The binder covers a patch of short strands and loops on CsiR, a bacterial helix-turn-helix transcriptional repressor, and reaches neighbouring helices at one edge. This surface mixes nonpolar side chains with charged ones and exposed backbone. The binder, a 63-residue miniprotein, meets it with its second and third helices and the loop between them.

Target sequence: MVQSLTDKPKPQRSAVVPPKAASSPPKAANGLAVASASTLTDRAYREIEEAIVTLRLKPGDILSEQMLAAATGIGRTPIREALQRLAIEGLVTILPRKGILVSEINPRSQLLVFEVRRELERMLCRNGADRATKEQRAQALQIAKSIERAAQQNDDMAFMRLDRELNQLILDVGHNEYATRALKLTQGLSRRFWYQHYRVAADLPLCARLHAAQSRAIGEGNSKGAAEATDKLMDYMESFARATVTV

Starting binder sequence: GAEEVKRELIRRMRRYIREAPNDPVHQELKAQVRRVIGALESQDFTVEELREIGRWFESVEAQ

Here is the predicted structure of the unmutated complex.
Amino acid sequence: MVQSLTDKPKPQRSAVVPPKAASSPPKAANGLAVASASTLTDRAYREIEEAIVTLRLKPGDILSEQMLAAATGIGRTPIREALQRLAIEGLVTILPRKGILVSEINPRSQLLVFEVRRELERMLCRNGADRATKEQRAQALQIAKSIERAAQQNDDMAFMRLDRELNQLILDVGHNEYATRALKLTQGLSRRFWYQHYRVAADLPLCARLHAAQSRAIGEGNSKGAAEATDKLMDYMESFARATVTV
Amino acid sequence: GAEEVKRELIRRMRRYIREAPNDPVHQELKAQVRRVIGALESQDFTVEELREIGRWFESVEAQ
Repeated sequence: MVQSLTDKPKPQRSAVVPPKAASSPPKAANGLAVASASTLTDRAYREIEEAIVTLRLKPGDILSEQMLAAATGIGRTPIREALQRLAIEGLVTILPRKGILVSEINPRSQLLVFEVRRELERMLCRNGADRATKEQRAQALQIAKSIERAAQQNDDMAFMRLDRELNQLILDVGHNEYATRALKLTQGLSRRFWYQHYRVAADLPLCARLHAAQSRAIGEGNSKGAAEATDKLMDYMESFARATVTV
Repeated sequence: GAEEVKRELIRRMRRYIREAPNDPVHQELKAQVRRVIGALESQDFTVEELREIGRWFESVEAQ
């Protein structure tokens, strides 16, 4: 059974513009036939990750590489590469010839994840506010505005995509390869956990405003404010996680 | 072989569904386990794949 990974289970977006492309273009040797393997891998990764964190591909689903290739329109090699990245990030388990098993949601682990995230994100955001380039500051301010708009519109799909963009910005401005590796192990799991429970246990407008404050502090070069915004966001995330296990 | 491993894995998964708590967290985990049982009953898997599914299930059991 082949299903498009871009189908949403509910109408969530209204006017969200796709995130801008941040990667270098492929070499100009052959523009049509050389949408590079890394570009196709990145697209496959984004489409499959989004489907997993938004629960279109559910925990416990077993999916073949052939089905994922058909659903995305992307060849098997980029699909396999994307799945390896998702496996490293804990979102899938590789089944050698069958494809993948979508990983379980583990509520107990989220509180432990937030302890690590708090320390690493605080450091990266503080340093990033001091170190961001002019272009990165403009990006941070734009993300903050877009996240605030998503909150006003109660648009959870826009929020999820902007959250990914903000996560990447924080890693980029932080310039710490080891913190980057540690955080990437947790981001998809936390995003999916939030998406599964936010309608019952969370306040999307508040969640989005806290993310916007984090991004805005980076854009304004406010290192102390970036650290404080990160702590407030982590306090909210911990409170959200505790509420989901008591409901 | 593979059929024996699959049968034992399904038996353990069904025991989990019967015996694990019924709070909302475990209800969600049980739903995930039921989906995997459905796949195990409808498809063929190698022993290596069944071992990976078994590791997945151990993670579910550990919560």

All structures and binding changes described here are computed by a model, not measured. Each candidate carries one mutation in the binder and is compared with the baseline, the best design up to that point.

## Candidate 1: E52->I

E52, on the binder's third helix, only grazes target residues T93, I94 and L95. With isoleucine in its place, predicted affinity rises. I52 packs against the target's L95 and P96, and a branched hydrocarbon probably suits these nonpolar neighbours better than a carboxylate does. The mutation joins the baseline.

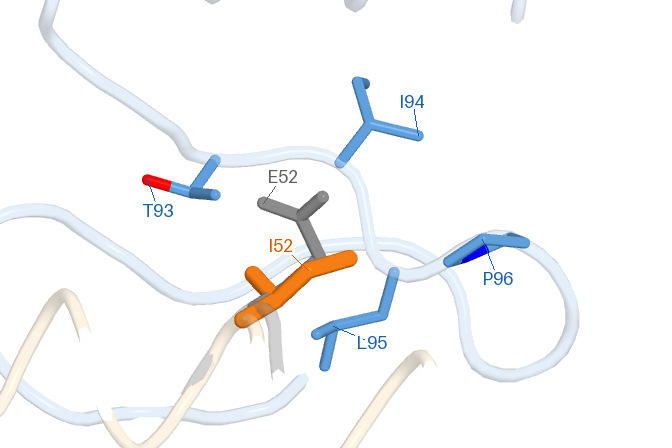
E52->I beside target residues T93, I94, L95 and P96, with the old side chain in gray, the new one in orange and the target's residues in blue. Dashes in these pictures mark polar contacts in a single prediction; the text counts only contacts that most of the models share.

## Candidate 2: R35->Q

On the second helix, R35 lies against the target's K58 and hydrogen bonds to the backbone of P59. Glutamine here is predicted to destabilize the complex severely, and the model cannot place the binder with confidence. Glutamine can also donate hydrogen bonds, so the missing feature may be arginine's reach or its charge, with the target's acidic D61 nearby. R35 stays.

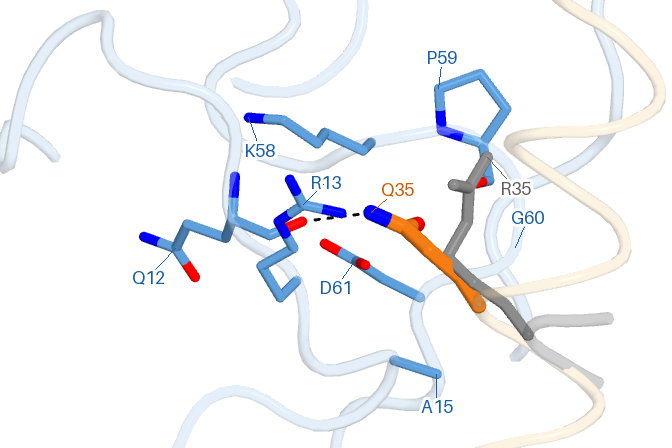
R35->Q with nearby target residues, including K58, P59, G60 and D61.

## Candidate 3: E28->K

This mutation reverses a charge on the second helix, where E28 makes only light contact with the target's Q196. It is predicted to be neutral. K28 rests against target residues Q196 and H197, and the binder's Q43 gains packing on the target's K98, but these contacts bring no clear advantage. Charge seems to matter little at this edge, and the baseline keeps E28.

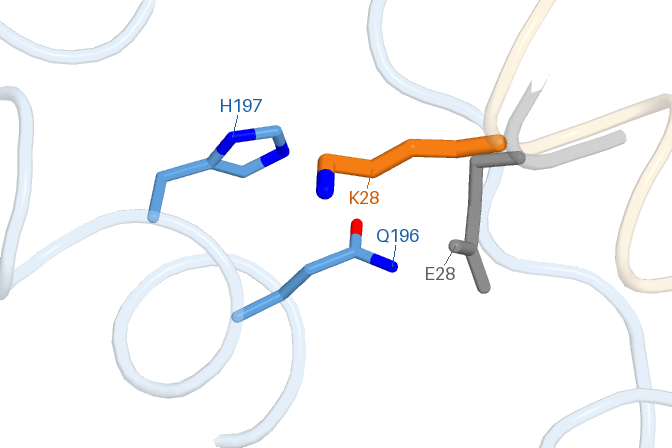
E28->K near target residues Q196 and H197.

## Candidate 4: E48->W

E48, on the third helix, packs against the target's P96. Predicted binding is reduced when it becomes tryptophan. The indole ring touches the same proline and finds no new partner, so the contacts do not explain the loss. The mutation is dropped.

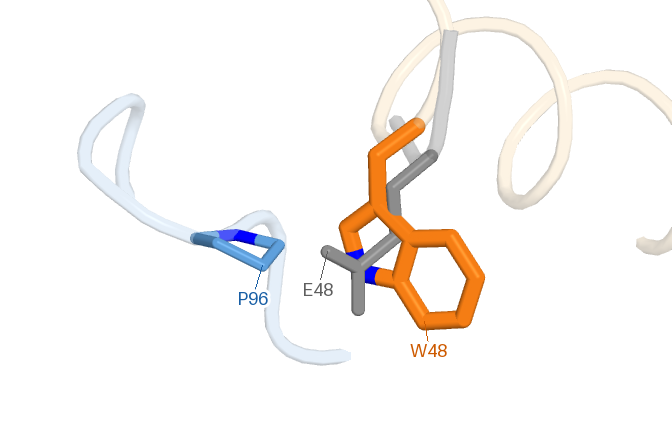
E48->W next to the target's P96.

## Candidate 5: E49->Q

The neighbouring E49 sits against the target's turn from L95 to K98. It hydrogen bonds to the backbone of R97 and K98 and forms a salt bridge with R97. Although glutamine has nearly the same shape, it is predicted to be highly damaging, and no reliable binding arrangement emerges. A neutral amide cannot form the salt bridge and is a weaker acceptor for backbone NH groups, which may account for the result. E49 is retained.

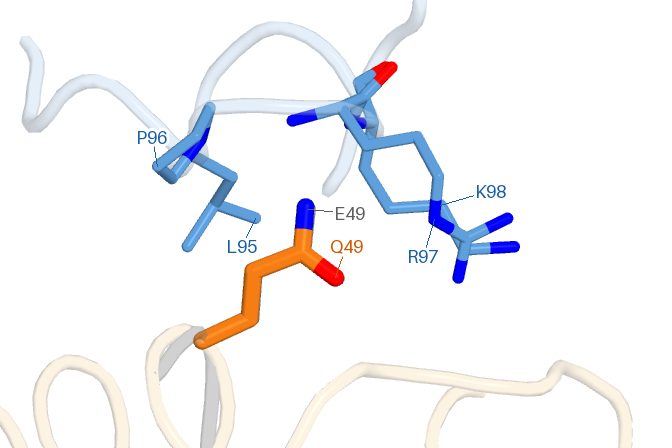
E49->Q, laid onto the earlier design's pose, with target residues L95, P96, R97 and K98.

## Candidate 6: E49->M

Methionine offers a flexible, nonpolar side chain where E49 bonds to the target's R97 and K98. Predicted affinity falls sharply, and the binder's position becomes uncertain. Methionine could in principle pack against the target's L95 and P96, but that apparently cannot replace the polar interactions. The baseline is unchanged.

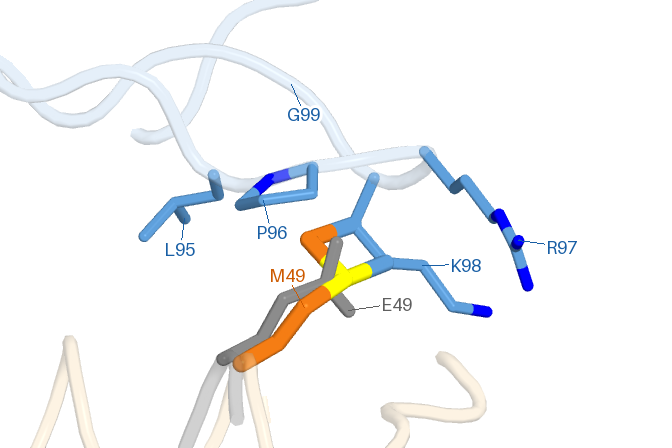
E49->M with the target's stretch from L95 to G99.

## Candidate 7: E49->F

Here an aromatic ring replaces the carboxylate that E49 presents to the target's L95 to K98 turn. The mutation is predicted to be strongly deleterious, again without a dependable model of the complex. An amide, a flexible nonpolar chain and a ring all lack the negative charge, which suggests that this is what the turn needs. Glutamate remains.

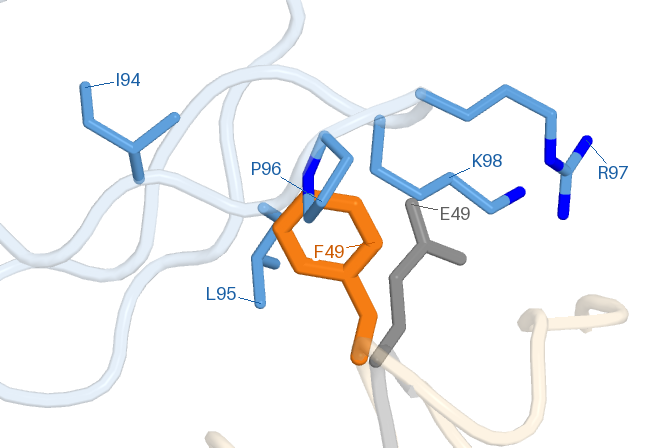
E49->F, laid onto the earlier design's pose, with target residues I94 through K98.

## Candidate 8: I52->T

The baseline's I52 contacts the target's L95 and P96. Threonine, also branched but smaller and more polar, is predicted to destabilize the complex. T52 keeps the contact with L95 and loses the one with P96. Branching alone appears insufficient without isoleucine's larger nonpolar surface, so I52 is kept.

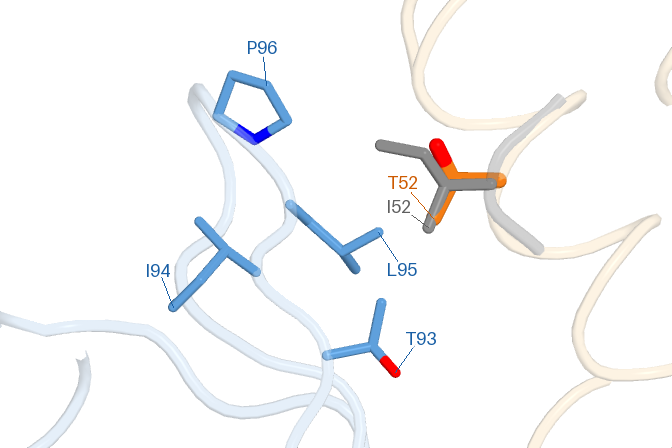
I52->T beside target residues T93, I94, L95 and P96.

## Candidate 9: R35->N

Asparagine puts a short amide where R35 reaches the target's K58 and the backbone of P59. Predicted binding is reduced, and the model settles on no trustworthy placement. The penalty is milder than with the longer glutamine, so length alone does not explain the pattern. Both amides lack arginine's charged guanidinium group, the likelier common cause. Arginine stays in the baseline.

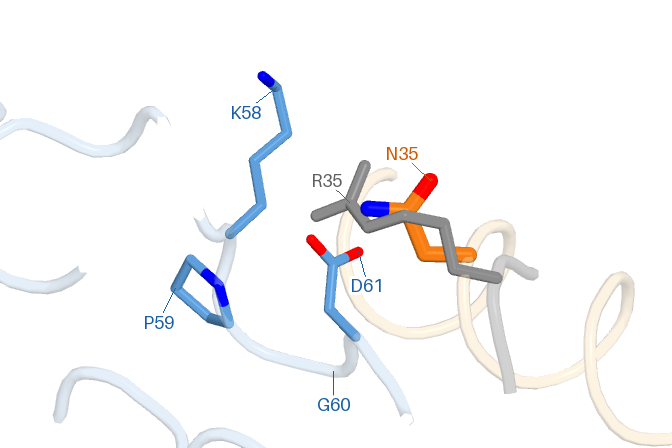
R35->N with target residues K58, P59, G60 and D61.

## Candidate 10: I53->M

I53, on the third helix, sits at the fringe of contact with target residues I62, L95 and L101. Methionine is predicted to be tolerated, with essentially no change in binding. M53 packs on the target's I62, and one nonpolar side chain seems to serve about as well as the other. The baseline keeps isoleucine.

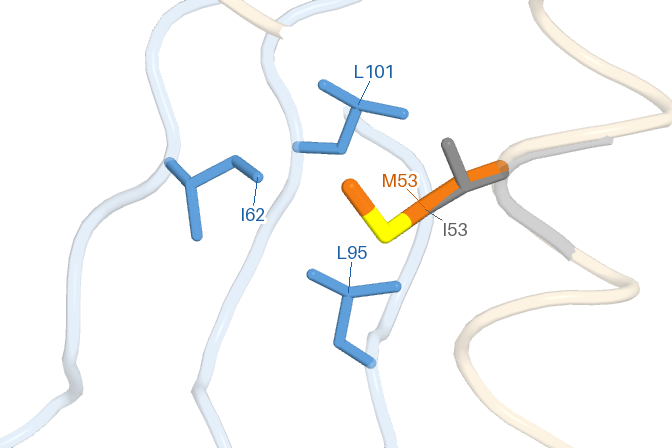
I53->M among target residues I62, L95 and L101.

## Candidate 11: I52->K

Lysine brings a positive charge to the spot where I52 meets the target's L95 and P96. Predicted affinity falls steeply, and the binding geometry is left in doubt. Glutamate, threonine and lysine all trail isoleucine here, consistent with a patch that prefers a hydrophobic partner. The target's nearby R97 and K98 might also repel lysine. The mutation is not carried forward.

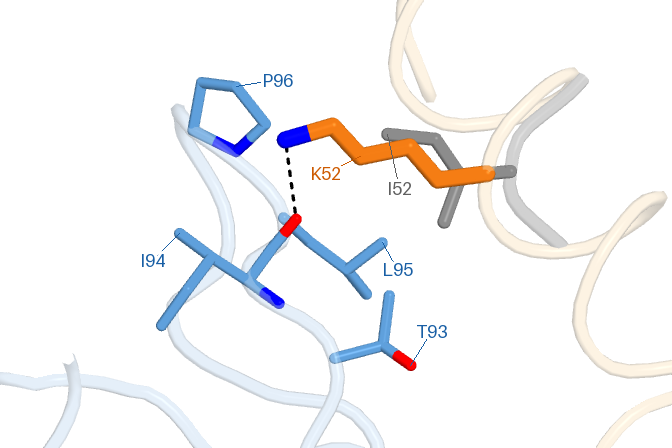
I52->K facing target residues T93, I94, L95 and P96.

## Candidate 12: F45->M

F45, in the loop between the binder's second and third helices, packs against the target's I62 and K98. Exchanging it for methionine is predicted to be deleterious, and the resulting complex is poorly defined. A flexible chain may be unable to reproduce the flat, rigid surface that the ring offers these residues. F45 is retained.

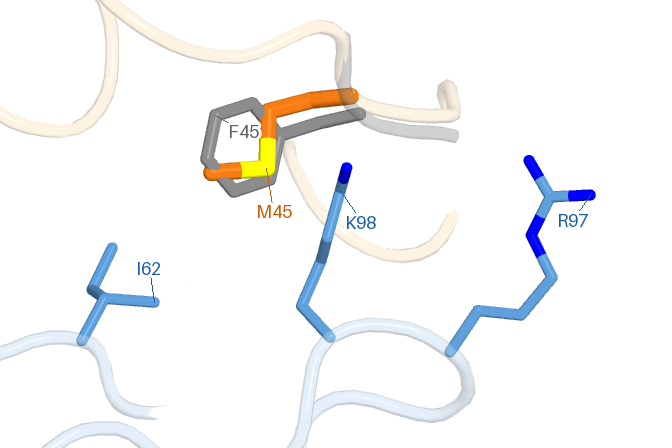
F45->M near target residues I62, R97 and K98.

## Candidate 13: F45->W

Tryptophan keeps an aromatic ring at F45's site against the target's I62 and K98, but enlarges it. Predicted binding is greatly reduced, with no convincing placement of the binder. The indole may be too bulky for the space. Taken with the methionine result, this points to a need for phenylalanine's particular size and shape, and the baseline stands.

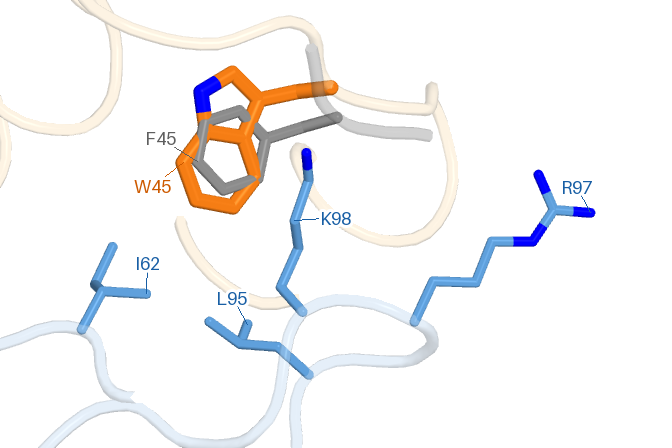
F45->W with target residues I62, L95, R97 and K98.

## Candidate 14: W56->F

Further along the third helix, W56 rests on the target's L101. Phenylalanine in its place is predicted to stabilize the complex substantially. F56 keeps L101 and also packs against target residues P59, G60, S103 and E104. Elsewhere, the binder's S59 gains packing on the target's E104, and its I52 shifts contact from the target's P96 to T93. The smaller ring probably fits more deeply and lets the helix settle against the surface. This candidate becomes the baseline.

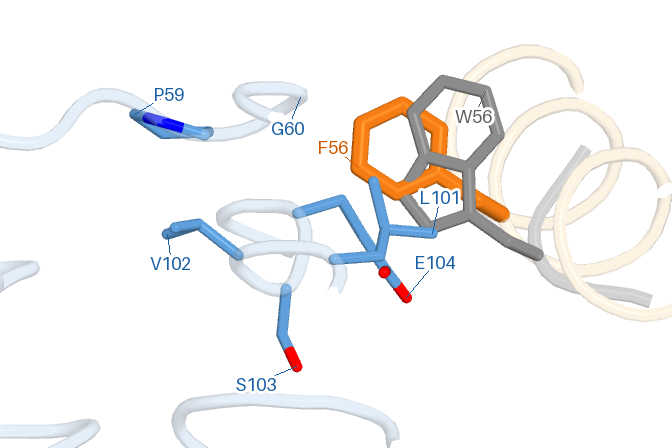
W56->F with target residues P59, G60 and L101 through E104.

## Candidate 15: V36->P

V36, in the second helix, contacts the target's G60. Proline here is predicted to be advantageous. P36 packs on both G60 and I62 of the target. The binder's R35 gains contact with G60 but loses a salt bridge to the target's D61, while its E49 no longer packs on the target's K98.

Proline usually strains a helix because it lacks a backbone NH. In this case, its compact ring or a small bend in the helix may improve the fit enough to offset that cost. The mutation is kept.

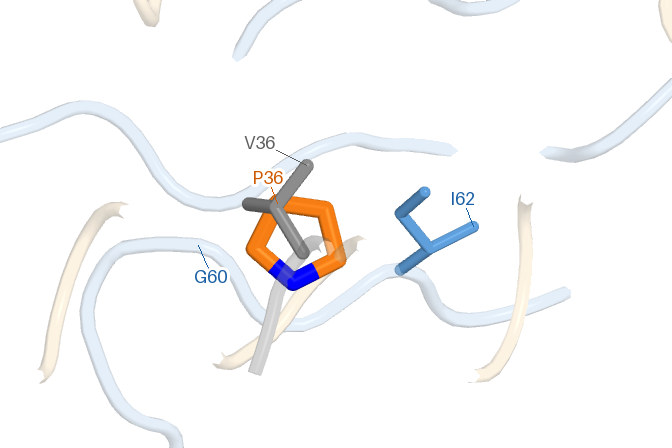
V36->P against target residues G60 and I62.

## The resulting design

The best design combines E52->I, W56->F and V36->P. Its predicted binding is greatly improved over the start, and its interface is modelled with confidence.

Final binder sequence: GAEEVKRELIRRMRRYIREAPNDPVHQELKAQVRRPIGALESQDFTVEELRIIGRFFESVEAQ

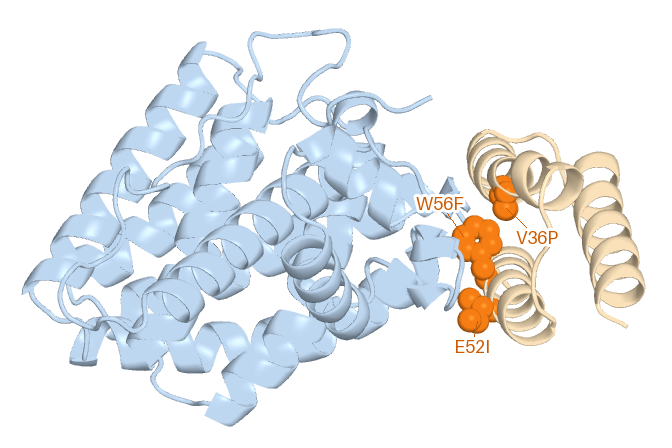
The whole final complex, with the target in pale blue, the binder in pale orange and the side chains that differ from the start as orange spheres.

## What this target wants

The predictions favor a closely fitted nonpolar centre. They prefer phenylalanine to tryptophan at binder position 56, against the target's P59, G60 and L101, and also at position 45, against I62 and K98, where methionine falls short too. Position 52 is best served by a hydrophobic side chain such as isoleucine on the target's L95. At position 36, proline is favored over valine against the target's G60 and I62.

Two charged binder residues appear to anchor this packing: E49 at the backbone of the target's R97 and K98, and R35 at the backbone of its P59. Positions 28 and 53 look more forgiving, accepting lysine and methionine respectively without predicted gain.

The predictions argue against neutralizing either anchor, putting polar or charged groups at position 52, and using tryptophan at 45, 48 or 56. On this surface, they reward a side chain's fit more than its bulk.